Biochemist: The target is a bacterial Gfo/Idh/MocA family oxidoreductase, possibly just one domain of it, and the binder is a nanobody, numbered sequentially along its chain.

Target: MKKLRIGLVGAGRMGAFHAETIEKRLSGAELYAVADPVSGAAEKLIHTLGSSAKAYDNPLDMFKDSGVDGVVIASPARTHAENIIRAAQNGKAVFCEKPMAVTIEEADRVIQTVNEYNVPLQVGFNLL

Starting nanobody: DVQLVESGGGLVQPGGSLRLSCAASGDTSGIFLMGWYRQAPGKQRELVATIRANGNTNYADSVKGRFTISRDNAKNTVYLQMNSLRPEDTAVYYCNAESLGPGLGVAEYWGQGTLVTVSS

This is the structural model for those sequences.
Amino acid sequence: MKKLRIGLVGAGRMGAFHAETIEKRLSGAELYAVADPVSGAAEKLIHTLGSSAKAYDNPLDMFKDSGVDGVVIASPARTHAENIIRAAQNGKAVFCEKPMAVTIEEADRVIQTVNEYNVPLQVGFNLL
Amino acid sequence: DVQLVESGGGLVQPGGSLRLSCAASGDTSGIFLMGWYRQAPGKQRELVATIRANGNTNYADSVKGRFTISRDNAKNTVYLQMNSLRPEDTAVYYCNAESLGPGLGVAEYWGQGTLVTVSS
């Protein structure tokens, strides 16, 4: 079975939890890349896990990586809407922590974009 | 659920060409990978080619340079152009799709298969 290739946005505490789950507990998915704008944060998480994932500083560069099938968004809530929109515009399935967006205007844009680009969006997902 | 319907199989002479089609229907928005597998009599099913939703392709060594996989996103259809066919390409060709489930789960779907016979 070929694995779902996941790009992770956010290498903080919640991102690290998701990365460990993907790397060590899921059989149908693999951690393919990690993006975090804090210098060295993505690399440190990858090293801690012993992962072969790619490191990115800018999530937008990760969304353009043709090897990524879907993204898990575990960055601060204020960044969720833009990250969903940019991932969707690049054809990536999106798995985002709550909330989807911090304003109604952003939520409307997210829904519109996801529908326009016909990509899956899961908010408040469980990896178990 | 996803349904996959193959078409385009048939009898062809060595050196000939065929184009297989696989139309996907149902809940197709989660499909991240589609592909073709083949099974010759008495052999295990083997990968022929795959294409990801983003267009990235992969081919078995035995078909590289002869077969081309492509997709039409608007029609949810994947094609396999088979050129320079050889008798060893004779097999039932199956369409395959892998789709997202809840929480990064993966569901796999198969078509019924279409027979390709390469014989003089």

How does it sit?

Structural biologist: All structures here are predictions, and every verdict on binding is computed from them rather than measured. In CDR3, the binder's L100 and L104 rest on a hydrophobic patch around the target's F95. CDR1 lies against the target's N-terminal residues, while CDR2 reaches the loop carrying the target's S66 and D69.

Biochemist: What does R52K do in the binder's CDR2?

Structural biologist: R52 forms a salt bridge with the target's D69 and lies against its similarly charged R5. The mutant ranks lower, with no reliable pose. Lysine keeps the charge, so arginine's reach and broad hydrogen-bonding group probably matter.

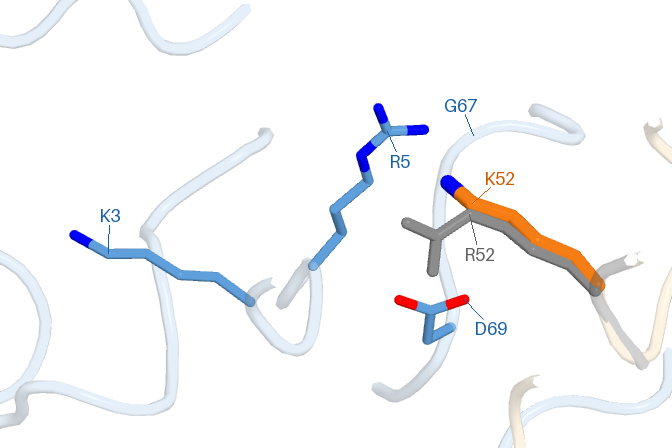
R52K (old side chain gray, new orange) is overlaid on the earlier pose near target R5 and D69 (blue). Each close-up shows one of several predicted models, with close polar atoms joined by dashes; some don't hold up in repeat predictions, and the text doesn't count them.

Biochemist: And G101P, in CDR3?

Structural biologist: The backbone of G101 hydrogen-bonds to the target's Q122. Proline is predicted to impair binding, and the nanobody's placement becomes uncertain. Its ring restricts the backbone and removes the amide hydrogen, either of which could disturb this loop.

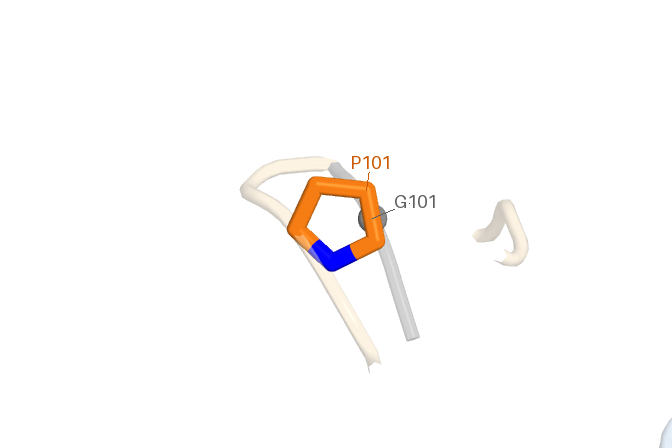
G101P is shown with no target residue close enough to draw.

Biochemist: What about L104F?

Structural biologist: L104 nestles among the target's I6, I22, L26, V72, F95 and L127. We expect a weaker binder with phenylalanine. No convincing pose emerges, suggesting that this pocket suits leucine's shape better than a rigid ring.

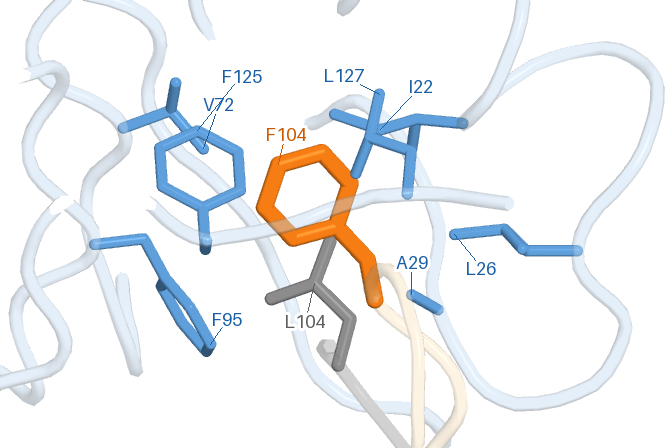
L104F is shown among target I22, L26, F95 and L127.

Biochemist: Staying in CDR3, L100I?

Structural biologist: L100 contacts the target's L4, F95 and P120. Isoleucine is predicted to improve binding, making this the best design so far. It keeps L4 and F95 but loses P120, so contacts don't explain the gain. Branching nearer the backbone might steady the loop.

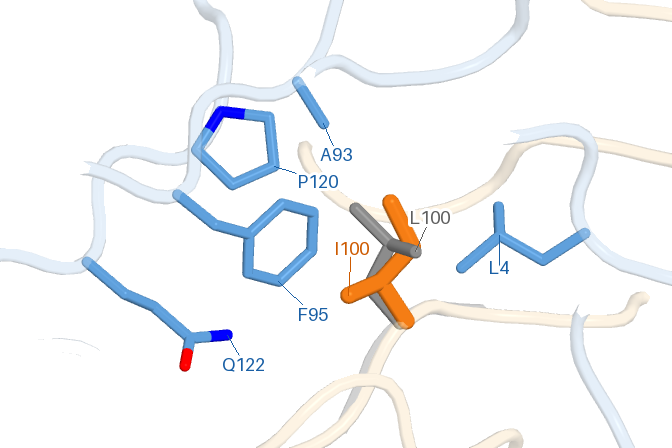
L100I is shown beside target L4, F95 and P120.

Biochemist: With I100 in place, how does G103L fare?

Structural biologist: G103 makes a backbone hydrogen bond to the target's Q122. The mutant ranks higher and is carried forward. Leucine only grazes the target's L26, but the pose shifts. The binder's N54 trades its hydrogen bond to the target's S66 backbone for one to Q89, A53 meets the target's N118, and R52 stops packing on the target's R5 and nears its K92. The benefit may come from this repositioning.

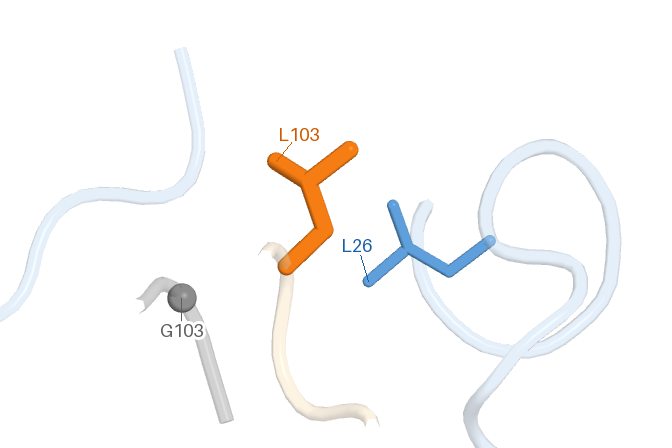
G103L is shown near target L26, with the old binder overlaid on the new pose.

Biochemist: Then A53G, in CDR2?

Structural biologist: A53 now leans on the target's N118. Glycine is predicted to strengthen binding and joins I100 and L103 in the best design so far. It just brushes the target's Y117, while the binder's R52 gains contact with the target's G91. Losing the methyl group may let CDR2 settle closer.

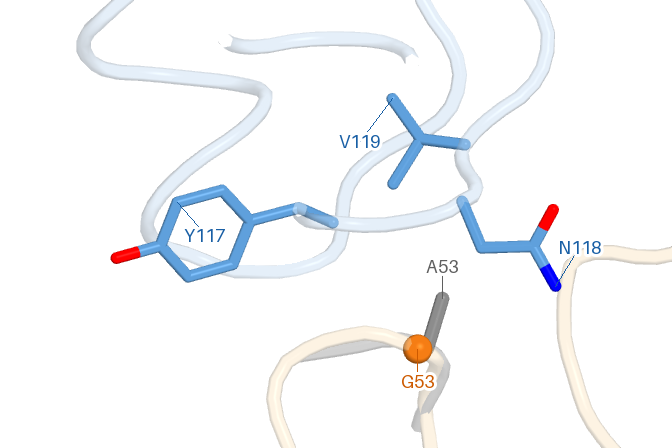
A53G is shown beside target Y117 and N118.

Biochemist: What happens with P102L?

Structural biologist: This CDR3 proline has no steady contact with the target. The ranking hardly moves, so proline stays. Leucine finds no lasting partner either, and new hydrogen bonds from the binder's N73 and N76 to the target's E116 backbone and N118 bring no evident advantage.

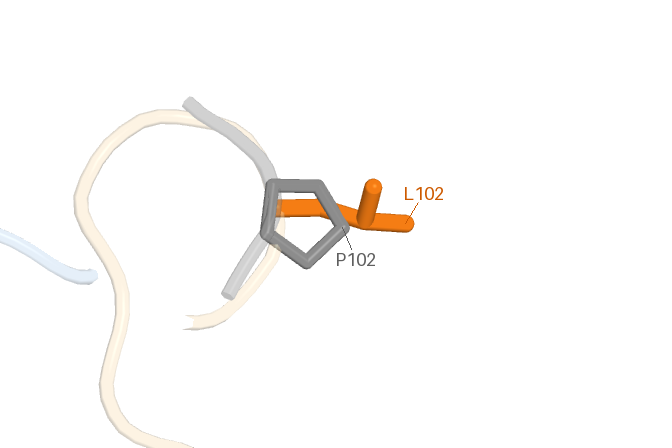
P102L is shown with no target residue within drawing range.

Biochemist: And L33I, in CDR1?

Structural biologist: L33 only skims the target's K2. The mutant is expected to be a much weaker binder. Isoleucine has no steady target contact, and the binder's N54 stops packing against the target's Q89 and N90, although R52 gains a hydrogen bond to the target's G91 backbone. Perhaps leucine supports the neighbouring loops.

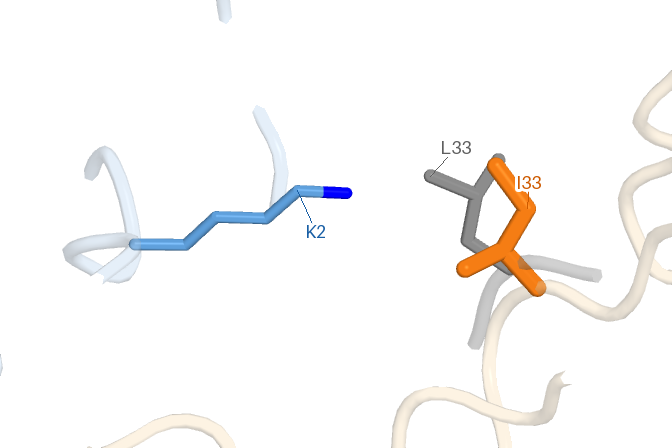
L33I is shown near target K2.

Biochemist: Back in CDR2, what about R52F?

Structural biologist: R52 still pairs with the target's D69 and touches G91, with the positive R5 and K92 nearby. Phenylalanine is predicted to weaken binding sharply, leaving no dependable pose. Losing the salt bridge apparently outweighs any relief from repulsion, and the lysine mutant suggests that its geometry counts too.

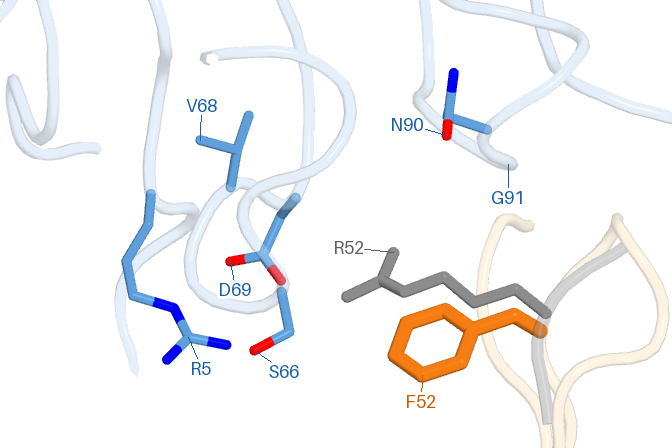
R52F is shown near target R5, D69 and G91.

Biochemist: How does F32R do in CDR1?

Structural biologist: The ring of F32 sits against the target's L4, D69 and P120. This mutant ranks far lower and cannot be placed with confidence. Arginine could in principle pair with D69, but the ring's nonpolar packing seems more valuable.

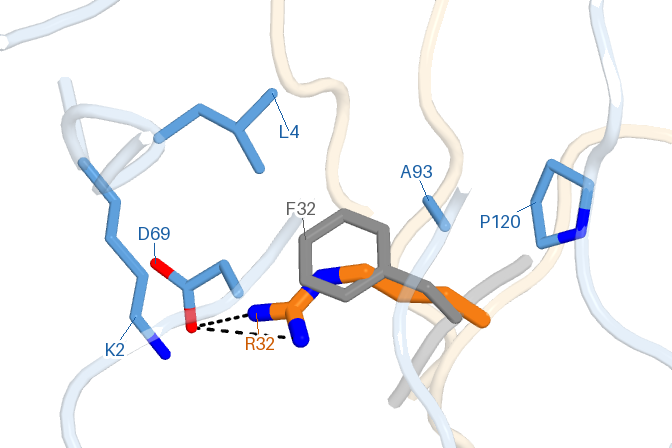
F32R is shown near target L4, D69 and P120.

Biochemist: And N54L?

Structural biologist: N54 hydrogen-bonds to the backbone of the target's Q89 and also touches N90, G91 and Y117. The prediction is for greatly impaired binding. The pose changes, leucine lands on the target's S66 and K92, and the binder's F32 loses the target's P120. Leucine's side chain cannot hydrogen-bond, which probably frees CDR2 from this helix end.

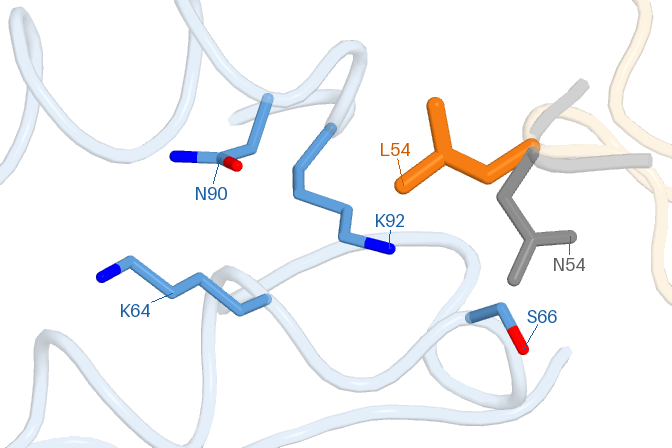
N54L is shown near target S66 and K92, with the old binder overlaid on the new pose.

Biochemist: What does L103H do?

Structural biologist: L103 has only glancing contact with the target's L26. Predicted binding is about the same, and leucine is kept. Histidine hydrogen-bonds to the target's L127 backbone and touches L128, but the binder's L104 loses the target's F125. These changes may offset each other.

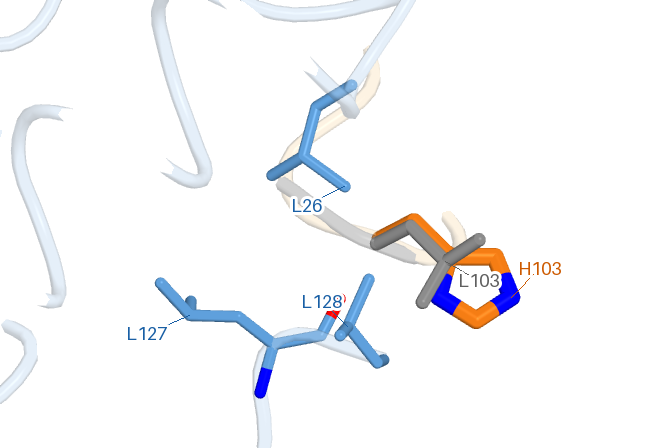
L103H is shown with target L26, L127 and L128.

Biochemist: What about the binder's S29D?

Structural biologist: This CDR1 serine lightly brushes the target's P120. The mutant ranks level with the best design so far and isn't adopted. Aspartate is equally peripheral, so its charge probably has little to act on.

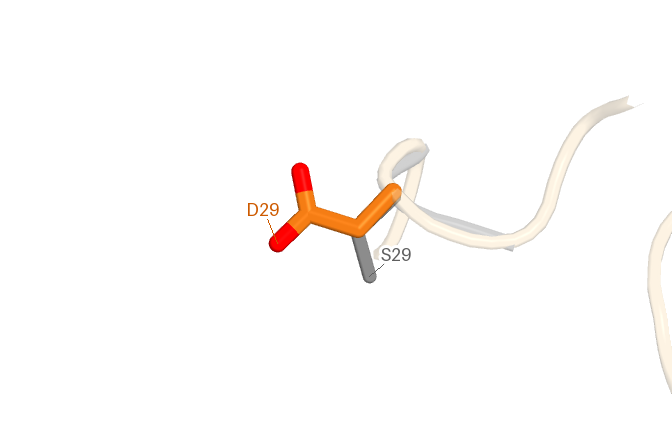
S29D is shown with no target residue near enough to include.

Biochemist: And aspartate further along, F32D?

Structural biologist: F32 covers the target's L4, D69 and P120. We expect a far weaker binder, and no trustworthy pose is found. Aspartate may repel D69, but since arginine also ranks far lower, the missing ring is the likelier common cause.

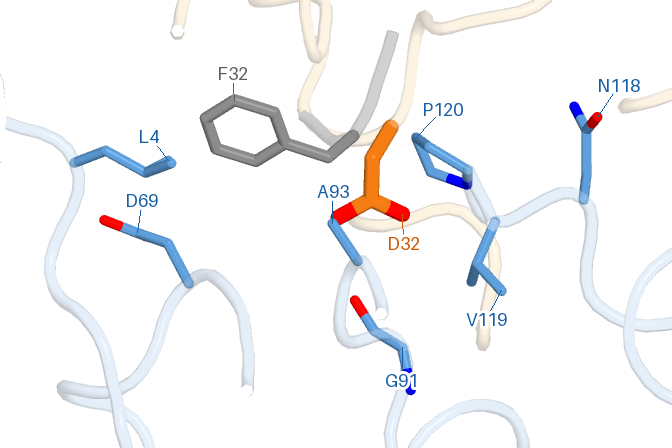
F32D is overlaid on the earlier pose near target L4, D69 and P120.

Biochemist: How about I100F?

Structural biologist: By now I100 fits against the target's L4, A93, F95 and P120. Phenylalanine is predicted to impair binding severely, and the pose is no longer well defined. Both leucine and isoleucine are accommodated, so the ring is probably too bulky.

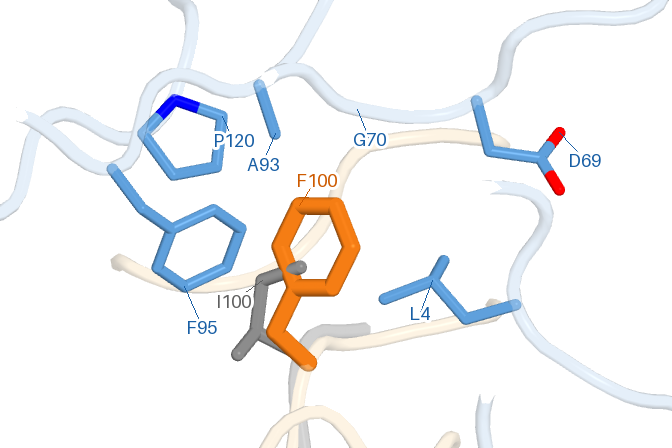
I100F is shown among target L4, A93, F95 and P120.

Biochemist: What comes of E98Q, also in CDR3?

Structural biologist: E98 lies along the target's K2 and forms a salt bridge with it. Binding is predicted to be essentially unchanged, so glutamate remains. Glutamine keeps the packing without the charge, implying that this bridge adds little.

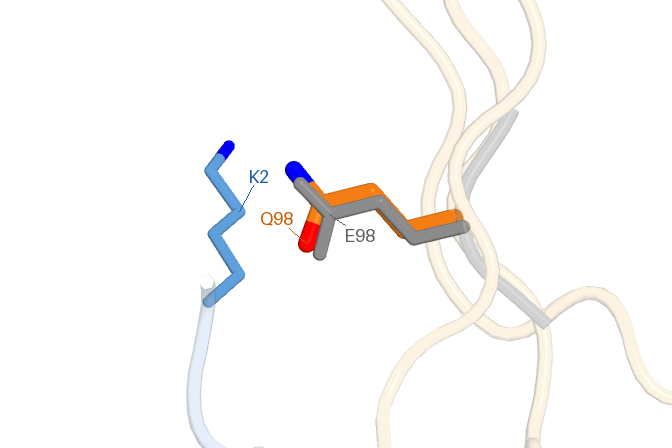
E98Q is shown beside target K2.

Biochemist: And the binder's S29A?

Structural biologist: S29 has just that faint contact with the target's P120. Alanine ranks about equally, and serine stays. The contact remains marginal, as with aspartate, so the hydroxyl appears dispensable.

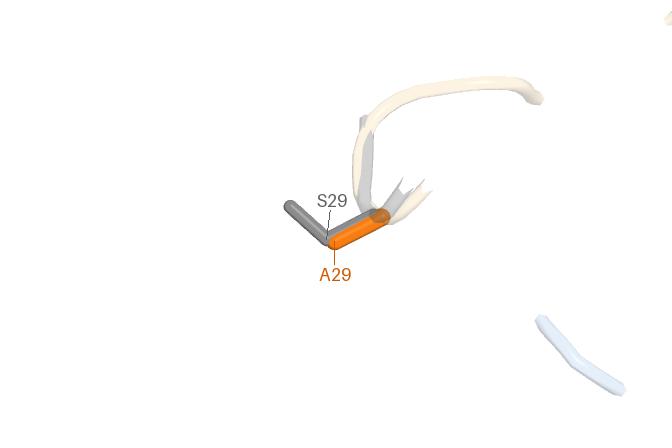
S29A is shown without target residues, none being close enough.

Biochemist: What does L104E do?

Structural biologist: L104 is surrounded by the target's I6, I22, L26, F95, F125 and L127. Glutamate is predicted to weaken binding greatly. Of those contacts only F95 survives, probably because burying a charge there is costly. With the phenylalanine result, this suggests the pocket selects for both shape and hydrophobicity.

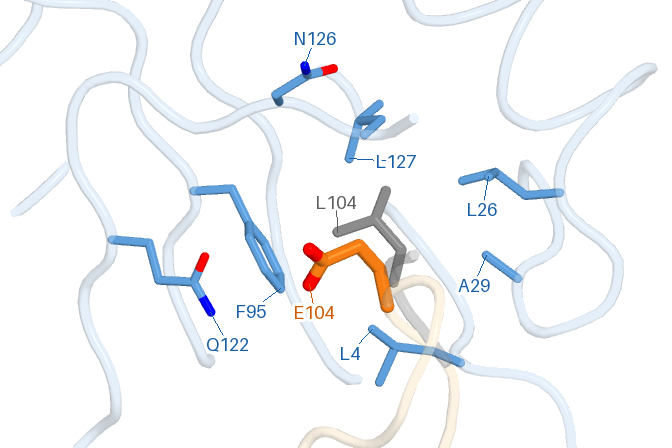
L104E is shown near target L26, F95 and L127.

Biochemist: Which design comes out best overall?

Structural biologist: The one combining L100I, G103L and A53G. It ranks far higher than the start, though confidence in its predicted interface is only moderate.

Final nanobody: DVQLVESGGGLVQPGGSLRLSCAASGDTSGIFLMGWYRQAPGKQRELVATIRGNGNTNYADSVKGRFTISRDNAKNTVYLQMNSLRPEDTAVYYCNAESIGPLLGVAEYWGQGTLVTVSS

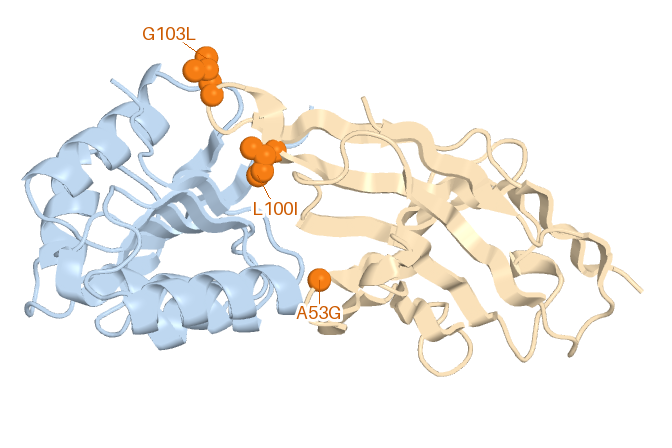
The final complex shows the target in pale blue, the binder in pale orange and the changed side chains as orange spheres.

Biochemist: So what does this target want from a binder?

Structural biologist: The predictions favor aliphatic side chains on the hydrophobic patch: isoleucine at binder position 100, over the target's L4 and F95, and leucine at 104, in the pocket by its I22, L26 and L127. Around these, they favor phenylalanine at 32 against the target's L4 and P120, arginine at 52 paired with its D69, and asparagine at 54 reaching its Q89 backbone.

In supporting roles, they favor the binder's L33, glycine at 53 and 101, and leucine or histidine at 103. Binder positions 29, 98 and 102 tolerate the replacements tried. The things to avoid are phenylalanine at 100 or 104, charge at 32 or 104, proline at 101, and losing R52 or N54. Even conservative replacements such as R52K and L33I are predicted to weaken binding.